The target, a bulb-type lectin domain-containing protein from Subtercola: MNKYQKLAALFLVTASIVGGGLLPQAANAEASDVLVGWGNGDYVEYLPGYERVGSNGAKFAFQTDGNVVLYSSAGRPVWQSRTYGRGASKLSLQLDGNIVVYRADNTPLWSAGVSKHFSGYWSLRLSGTGASPRMTETNESSGSTTHWRIP

The starting design, a 91-residue minibinder: EEEGETPEERVRRLEREAFRLIREYADQILAVLREHPSLEALDEFFAALYRNVPPEDQGQFIVAKSIARRFLRENPELTRESLLRFLDRLA

Here is the predicted structure of the unmutated complex.
């Protein structure tokens, strides 16, 4: 079975999955997840309540309190934006590559501070173990150069 | 620096591969979109897919997801014909 046939079968299986989709791996496994990709006219905005559990059991969350947090698989925060209680209403993955937490009136509360004037595609990736997770922003147009990372 | 491929050339290559992927698997992609016609559900579907894709193959899927999101936002009709017309407009 060639790689596209394998991926087509995966599409069919994944389409049957309810909710977040992925089964967590053991906490000591290294992740290599792409959480989201965007660019070239397609920006991404998340509302409070968005979360994603990676294959290593770590969790990235834009919480209803307005904070953005990366949690270890044990539930310990390993990074946060510190935007709780300030009216945060959207987490924006922008076409310029910046990542910004905004209030509803578009007042920025936090940003990764990495904007560039490049067209192309970006990704937000999760790696590391469940105990020591990492996230990076990669420019897919330049061959996966890291532009922002946490912790 | 890798010789022979500029960022612009890389984008064009990734888009060609993504268009090929979408054309070949259009019915499966549309089945996902019809069942879960939200950007969040589409993002979750592709996030699950990436888990089983080797790193060297992920670029075309990142581009394909971005195209699928644009299609969902811009097109009320989720048919093979509308998807293929949409791809032709992007080419």
């Amino acid at each position: 079975m060639n790689k596209y046939q394998k991926l087509a079968a995966l599409f069919l299986v994944t389409a049957s999955i309810v909710g977040g989709g992925l089964l967590p791996q053991a906490a000591n496994a290294e992740a290599s997840d792409v959480l989201v990709g965007w660019g070239n006219g397609d920006y991404v905005e998340y509302l409070p309540g968005y979360e994603r559990v990676g294959s290593n059991g770590a969790k990235f969350a834009f919480q209803t309190d307005g904070n953005v947090v990366l949690y270890s698989s044990a539930g310990r925060p390993v990074w946060q934006s510190r935007t709780y209680g300030r009216g945060a209403s959207k987490l924006s993955l922008q076409l310029d590559g910046n990542i910004v937490v905004y209030r509803a009136d578009n007042t920025p509360l936090w940003s990764a501070g990495v904007s560039k004037h490049f067209s192309g595609y970006w990704s937000l990736r999760l790696s590391g173990t469940g105990a020591s997770p990492r996230m990076t922003e990669t420019n897919e147009s330049s061959g996966s150069t890291t532009h922002w990372r946490i912790p | 620096e890798e010789e022979g491929e500029t960022p612009e050339e890389r984008v064009r290559r990734l888009e060609r591969e993504a268009f090929r992927l979408i054309r070949e698997y259009a019915d499966q992609i549309l089945a996902v979109l019809r069942e879960h016609p939200s950007l969040e559900a589409l993002d979750e579907f592709f996030a699950a897919l990436y888990r089983n894709v080797p790193p060297e193959d992920q670029g075309q899927f990142i581009v394909a997801k971005s195209i699928a999101r644009r299609f969902l936002r811009e097109n009320p009709e989720l048919t093979r014909e509308s998807l293929l017309r949409f791809l032709d407009r992007l080419a």

The site combines a hydrophobic helix near the target's N-terminus, bearing Leu10, Phe11 and Thr14, with a surface of strands and loops that includes Asn40, Asp42, Tyr121 and Arg125. Binder helix 3 lies against the hydrophobic helix, while helices 1 and 4 reach the loops. All structures and outcomes described here come from computation, and none has been measured. Each mutant is made from, and compared with, the best design up to that point, called the template.

The Glu15→Leu/Phe46→Lys mutant shows far poorer predicted binding than the starting design. Binder Glu15 hydrogen-bonds to target Asn40 and Tyr121, which a leucine side chain cannot do. Binder Phe46 has no consistent contact with the target, so lysine there might instead disturb the binder's own packing. The mutant cannot be placed reliably on the target, and the effects of the two substitutions cannot be separated.

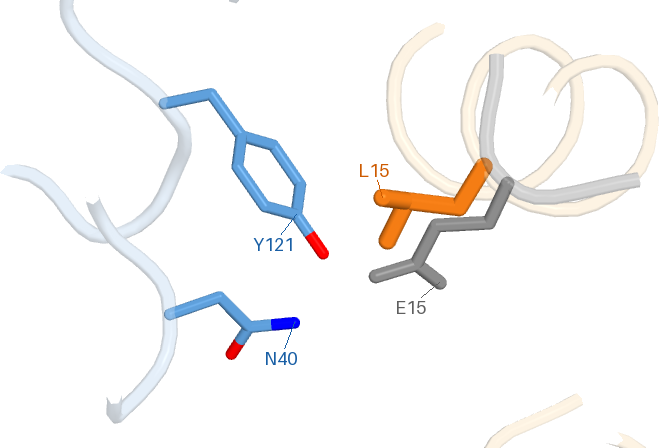
Glu15→Leu laid onto the template's pose, with the old side chain gray, the new one orange, and target Asn40 and Tyr121 blue. Each close-up shows one of several predicted models, with close polar atoms joined by dashes; a bond that most other predictions lack is treated as absent in the text.

As a variant of the template, Pro7→Ser/Glu15→Gly is predicted to be a much weaker binder. Binder Pro7 only grazes target Ser141, whereas glycine at 15 removes the hydrogen-bonding side chain and may loosen helix 1. Again no dependable complex emerges. Loss of Glu15 is the common suspect in this mutant and the previous one, though neither tests it alone.

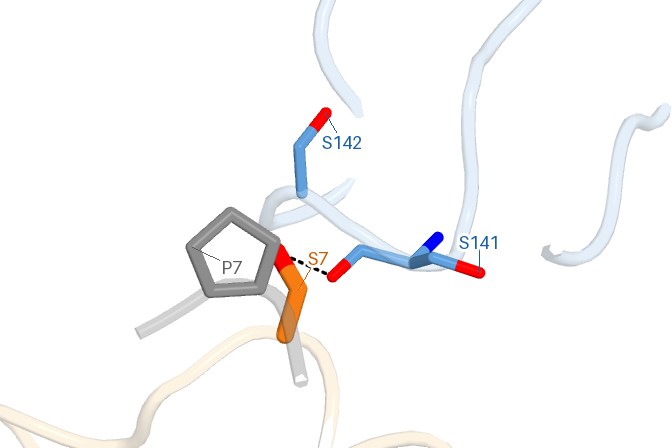
Pro7→Ser beside target Ser141 and Ser142.

The Arg69→Trp mutant is built from the same template. Toward the target, it is modelled as the weaker binder. Arg69, on binder helix 4, forms a salt bridge with target Asp42 and a hydrogen bond to the backbone of target Tyr43. Tryptophan keeps neither, the binder shifts, and its Leu49 and Phe61 leave target Phe11. An uncharged ring appears to be a poor partner for this acidic loop.

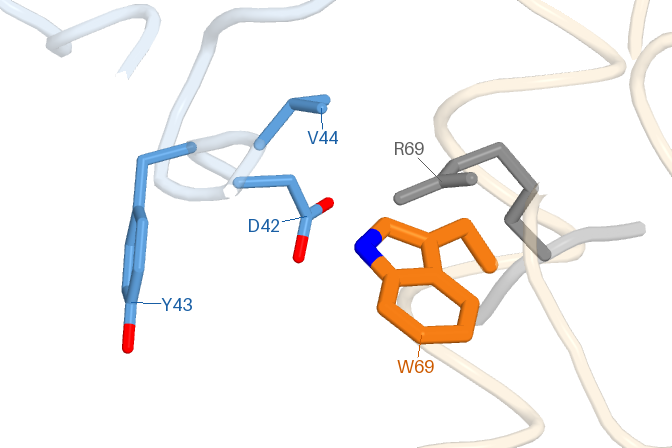
Arg69→Trp with target Asp42, Tyr43 and Val44.

Given Pro55→Leu, the mutant is expected to fall far short of the template in binding the target. Pro55, early in binder helix 4, merely brushes target Ser32, and the mutant has no trustworthy placement. So light a contact does not explain so large a loss.

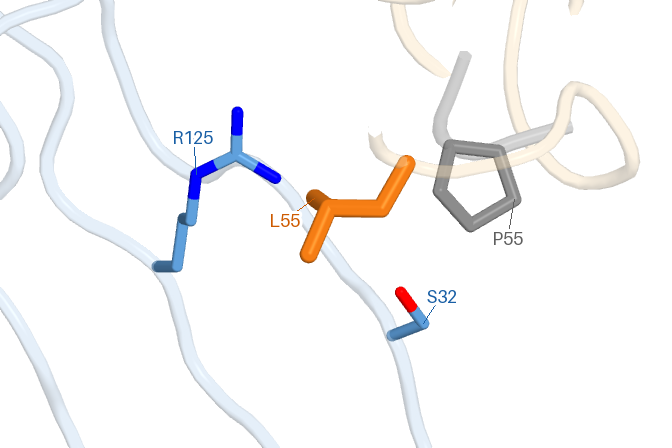
Pro55→Leu near target Ser32 and Arg125.

With Glu44→Gly under evaluation, the result is a much tighter predicted binder, which becomes the template. Position 44, in binder helix 3, scarcely reaches target Arg52 before or after. The differences lie elsewhere: binder Ile29 and Asp57 settle against target Phe11 and Leu7, respectively, while binder Ser66 loses its hydrogen bond to the backbone of target Gly39. Removing the side chain may let the target's helix sit more favorably, but the evidence is indirect.

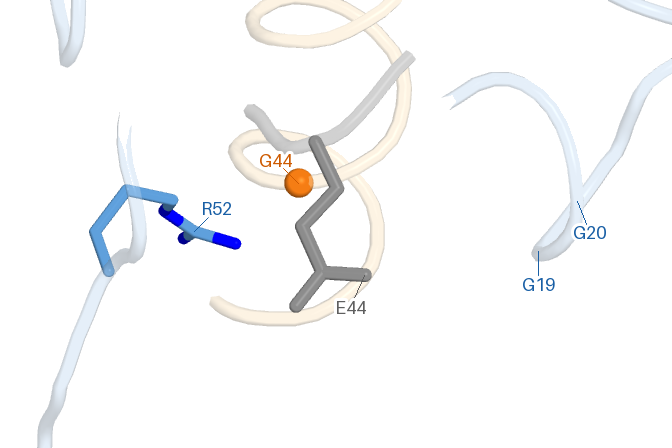
Glu44→Gly with target Gly19, Gly20 and Arg52.

The Pro55→Glu mutant shows essentially unchanged predicted binding, and the template keeps proline. Glutamate adds a salt bridge to target Arg125 where proline has no lasting contact, and binder His36 meets target Val18. The cost of taking charges out of water may offset the new pairing. Proline itself seems dispensable, so the earlier loss may be particular to leucine, although the templates differ.

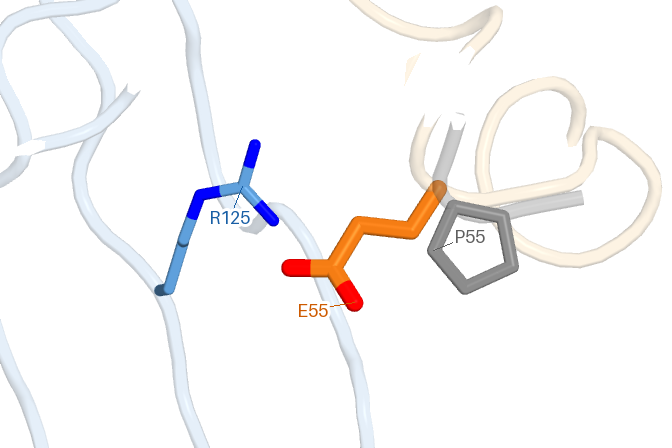
Pro55→Glu and target Arg125.

As a variant of the template, Asp57→Ala is computed to bind far more weakly. Asp57, in binder helix 4, rests against target Leu7, and alanine loses that contact. The binder moves, parting its Tyr25 and Gln28 from target Ala8 and Leu12. Aspartate may help position the target's helix in this template, though no charge pairing accounts for its value.

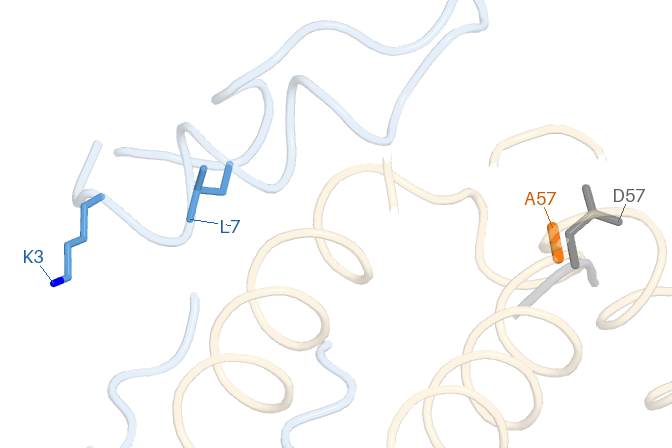
Asp57→Ala beside target Lys3 and Leu7.

Built from the template, the Leu21→Lys mutant is by far the weaker predicted binder. Leu21, in binder helix 1, just skims target Ala8, and lysine makes equally faint contact with target Tyr4. The complex rearranges, with binder Glu24 gaining a hydrogen bond to target Asn2 and binder Ile29 leaving target Phe11. A charge here perhaps upsets the hydrophobic packing that supports the interface.

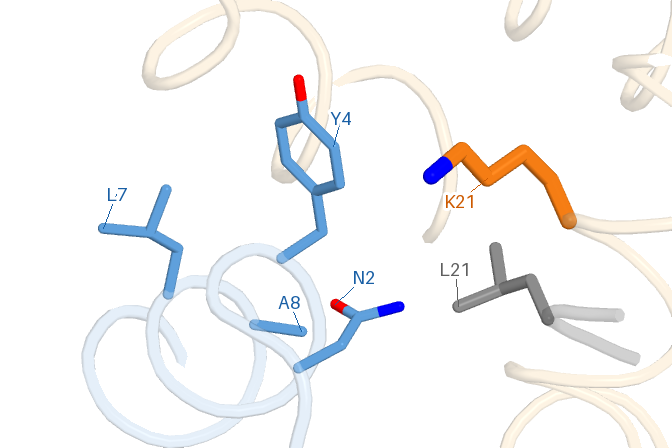
Leu21→Lys with target Asn2, Tyr4, Leu7 and Ala8.

Given Gly44→Glu/Phe61→Tyr, binding is expected to fall far below the template's. The restored glutamate lies at the fringe of target Tyr4 and Ala8. Phe61, in binder helix 4, leans on target Leu7, whereas the more polar tyrosine finds no stable partner, and the binder repositions. Reversing the favorable glycine substitution could be enough to explain the loss, so the tyrosine cannot be judged separately.

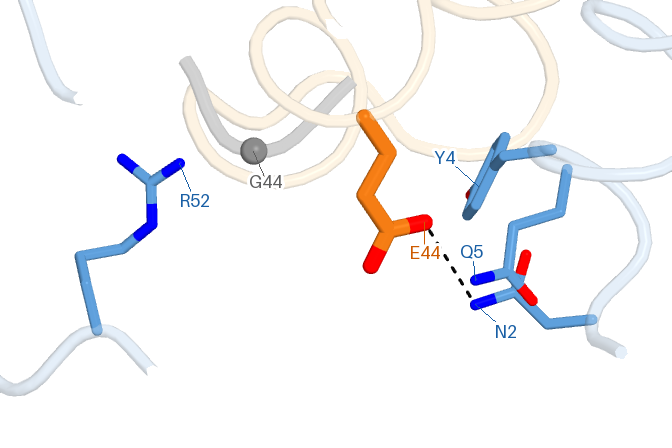
Gly44→Glu with target Asn2, Tyr4, Gln5 and Arg52.

When the substitution is Asn52→Arg, the resulting binder is predicted to be looser than the template. Asn52, in binder helix 3, lightly touches target Leu10 and Thr14, while arginine extends to target Val13 and Ile17. Binder Leu49 gains contact with target Leu10, but binder Arg70 loses its hydrogen bond to the backbone of target Asn40. The added packing may not repay placing a charge against a nonpolar surface.

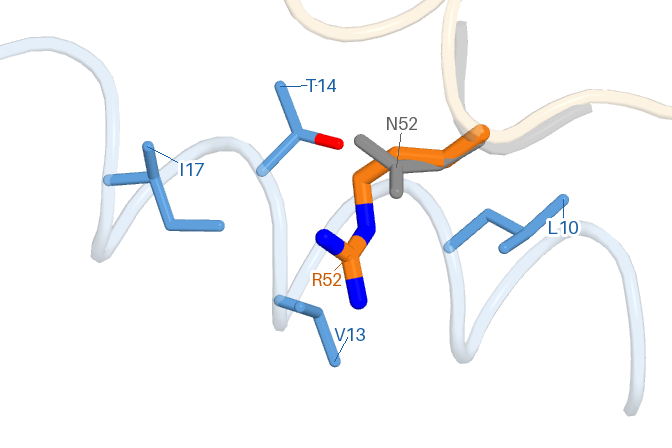
Asn52→Arg alongside target Leu10, Val13, Thr14 and Ile17.

The Arg73→Ser mutant shows poorer modelled binding. From binder helix 4, Arg73 forms a salt bridge with target Asp42 and hydrogen-bonds to the backbone of target Gly41. Serine, short and neutral, does neither, and binder Ile62 also slips off target Gly37. As at position 69, this loop seems to reward a long, positively charged side chain.

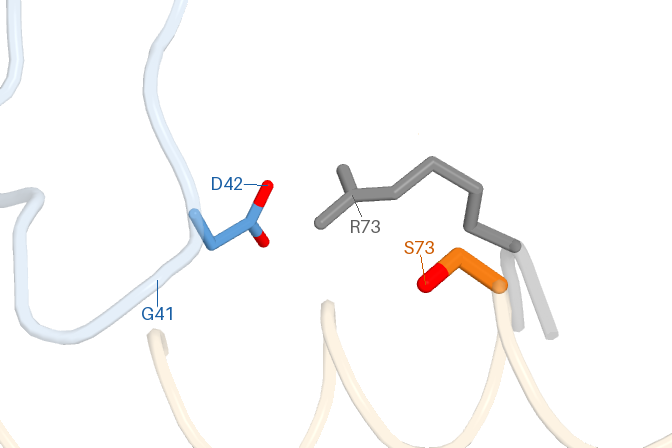
Arg73→Ser with target Gly41 and Asp42.

As a variant of the template, Arg69→Tyr is a much weaker predicted binder. Tyrosine gives up the salt bridge to target Asp42 and the hydrogen bond to the backbone of target Tyr43. The binder shifts, and new contacts, such as its Leu39 against target Tyr46, do not compensate. Both aromatic replacements lose the same interactions, suggesting that bulk cannot stand in for arginine's charge and hydrogen bonding.

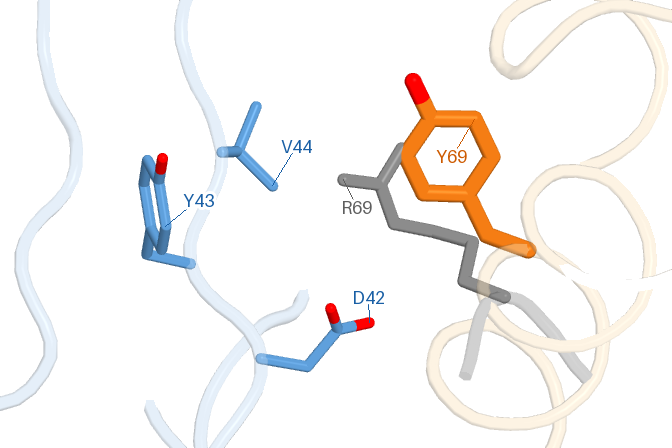
Arg69→Tyr with target Asp42, Tyr43 and Val44.

The Glu40→Val mutant is built from the template and is predicted to be the stronger binder, so valine is carried forward. Glu40, in binder helix 3, sits at the edge of target Tyr50 and Arg52, whereas valine nestles against target Tyr46. A compact nonpolar group plausibly suits that ring better than a carboxylate. Elsewhere, binder Tyr25 and Leu49 engage target Tyr4 and Leu10, while binder Gln28 and Asp57 release target Leu12 and Leu7.

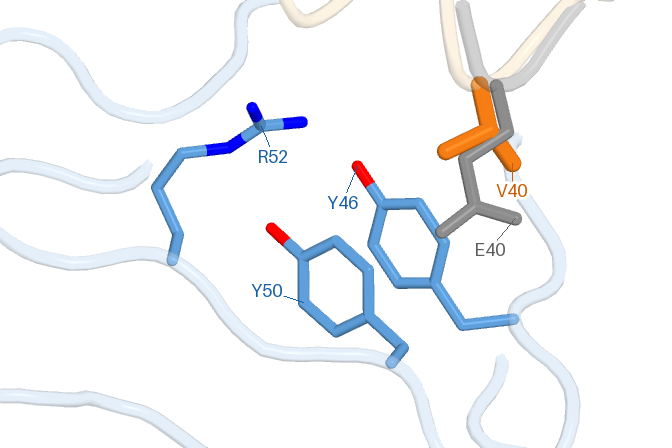
Glu40→Val near target Tyr46, Tyr50 and Arg52.

Given Glu8→Leu/Ile29→Phe, the mutant is expected to surpass the template in binding, and both substitutions are kept. Glu8, in binder helix 1, contacts target Phe118, and Ile29, in helix 2, contacts target Phe11, yet neither replacement holds on to the target. Instead, binder Ile62 meets target Tyr121, and binder Ser66 regains its hydrogen bond to the backbone of target Gly39, as some contacts with the target's helix lapse. The benefit may be indirect and cannot be assigned to either substitution.

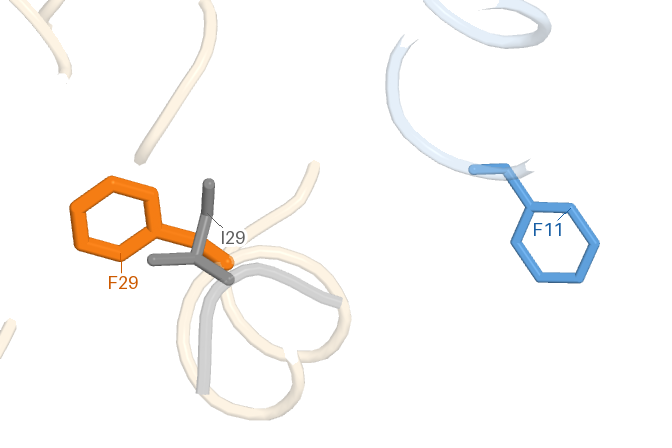
Ile29→Phe and target Phe11.

With Ile22→Phe/Lys65→Arg, the resulting binder is computed to be far looser than the template. Lys65, in binder helix 4, hydrogen-bonds to the backbone of target Gly37 and pairs with target Asp42, while Ile22, in helix 1, has no persistent target contact. Arginine's broader tip may fit poorly, or phenylalanine may crowd the binder's fold, but without a reliable complex the cause stays open.

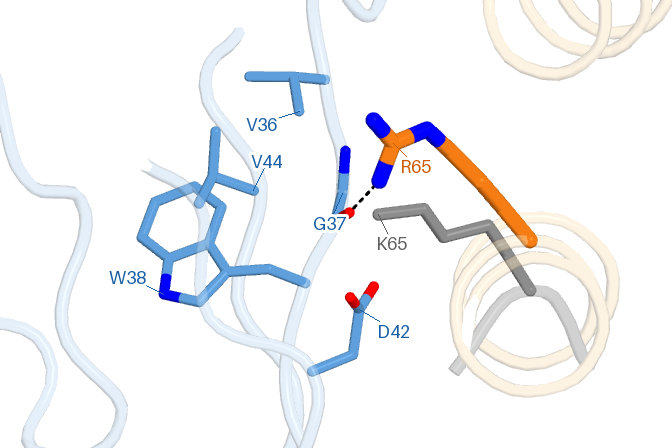
Lys65→Arg among target Val36, Gly37, Trp38, Asp42 and Val44.

The Gln58→Asp mutant shows much poorer predicted binding. Gln58, in binder helix 4, hydrogen-bonds to target Arg125. Aspartate turns this into a salt bridge and touches target Val34, but also brings its negative charge close to target Glu140. The binder shifts, and its Leu39, Asp43 and Arg51 lose their contacts with target Val44, Tyr46 and Asp33, respectively. Repulsion and shorter reach may outweigh the new pairing.

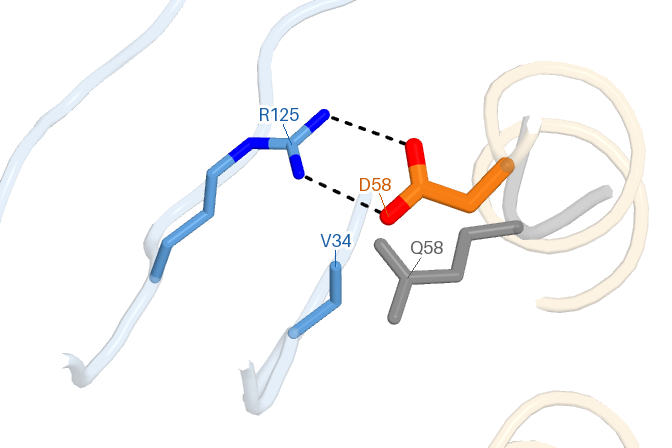
Gln58→Asp with target Val34 and Arg125.

As a variant of the template, Asp43→Tyr is predicted to be a far weaker binder. Asp43, in binder helix 3, hydrogen-bonds to target Tyr46. The much larger tyrosine might break that bond and crowd the neighboring surface, though the mutant yields no credible placement to confirm this.

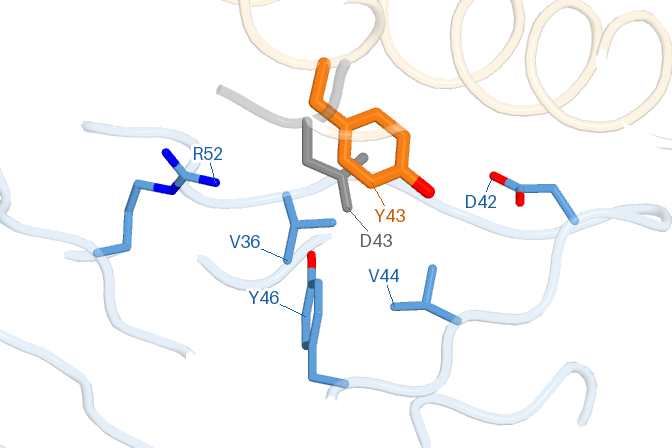
Asp43→Tyr laid onto the template's pose, with target Val36, Asp42, Val44, Tyr46 and Arg52.

The best design overall carries Glu8→Leu/Ile29→Phe/Glu40→Val/Glu44→Gly. It is predicted to bind far better than the starting design, and its interface is modelled with confidence.

Its sequence: EEEGETPLERVRRLEREAFRLIREYADQFLAVLREHPSLVALDGFFAALYRNVPPEDQGQFIVAKSIARRFLRENPELTRESLLRFLDRLA

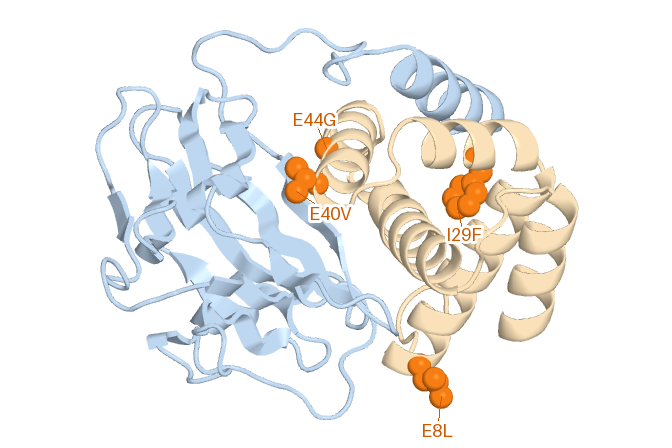
The final complex, with the target pale blue, the binder pale orange, and side chains that differ from the start as orange spheres.

The predictions favor a binder that presents long, positive side chains to the target loop around Asp42. In the best design, binder Lys65 and Arg69 pair with that aspartate and, with Ser66, Arg70 and Arg73, hydrogen-bond to the nearby target backbone. Single substitutions support Arg69 and Arg73 most directly. Target Tyr121 is covered by the binder's nonpolar Val11, Ile62 and Val63 and hydrogen-bonded by its Glu15. Near target Tyr46, the preferred binder residues are valine at 40 and aspartate at 43, with glycine favored over glutamate at 44. Neutral glutamine at binder position 58 suits the mixed charges of target Arg125 and Glu140, while binder Leu8 and Phe29 are supported only as a pair.

On the binder, the predictions argue against aromatic residues at 69, tyrosine at 43, serine at 73, aspartate at 58, lysine at 21, arginine at 52, leucine at 55 and alanine at 57, and they suggest caution in replacing Glu15. They give no automatic reward for an extra salt bridge or added packing, and they favor substitutions that leave the binder seated with its polar network largely intact.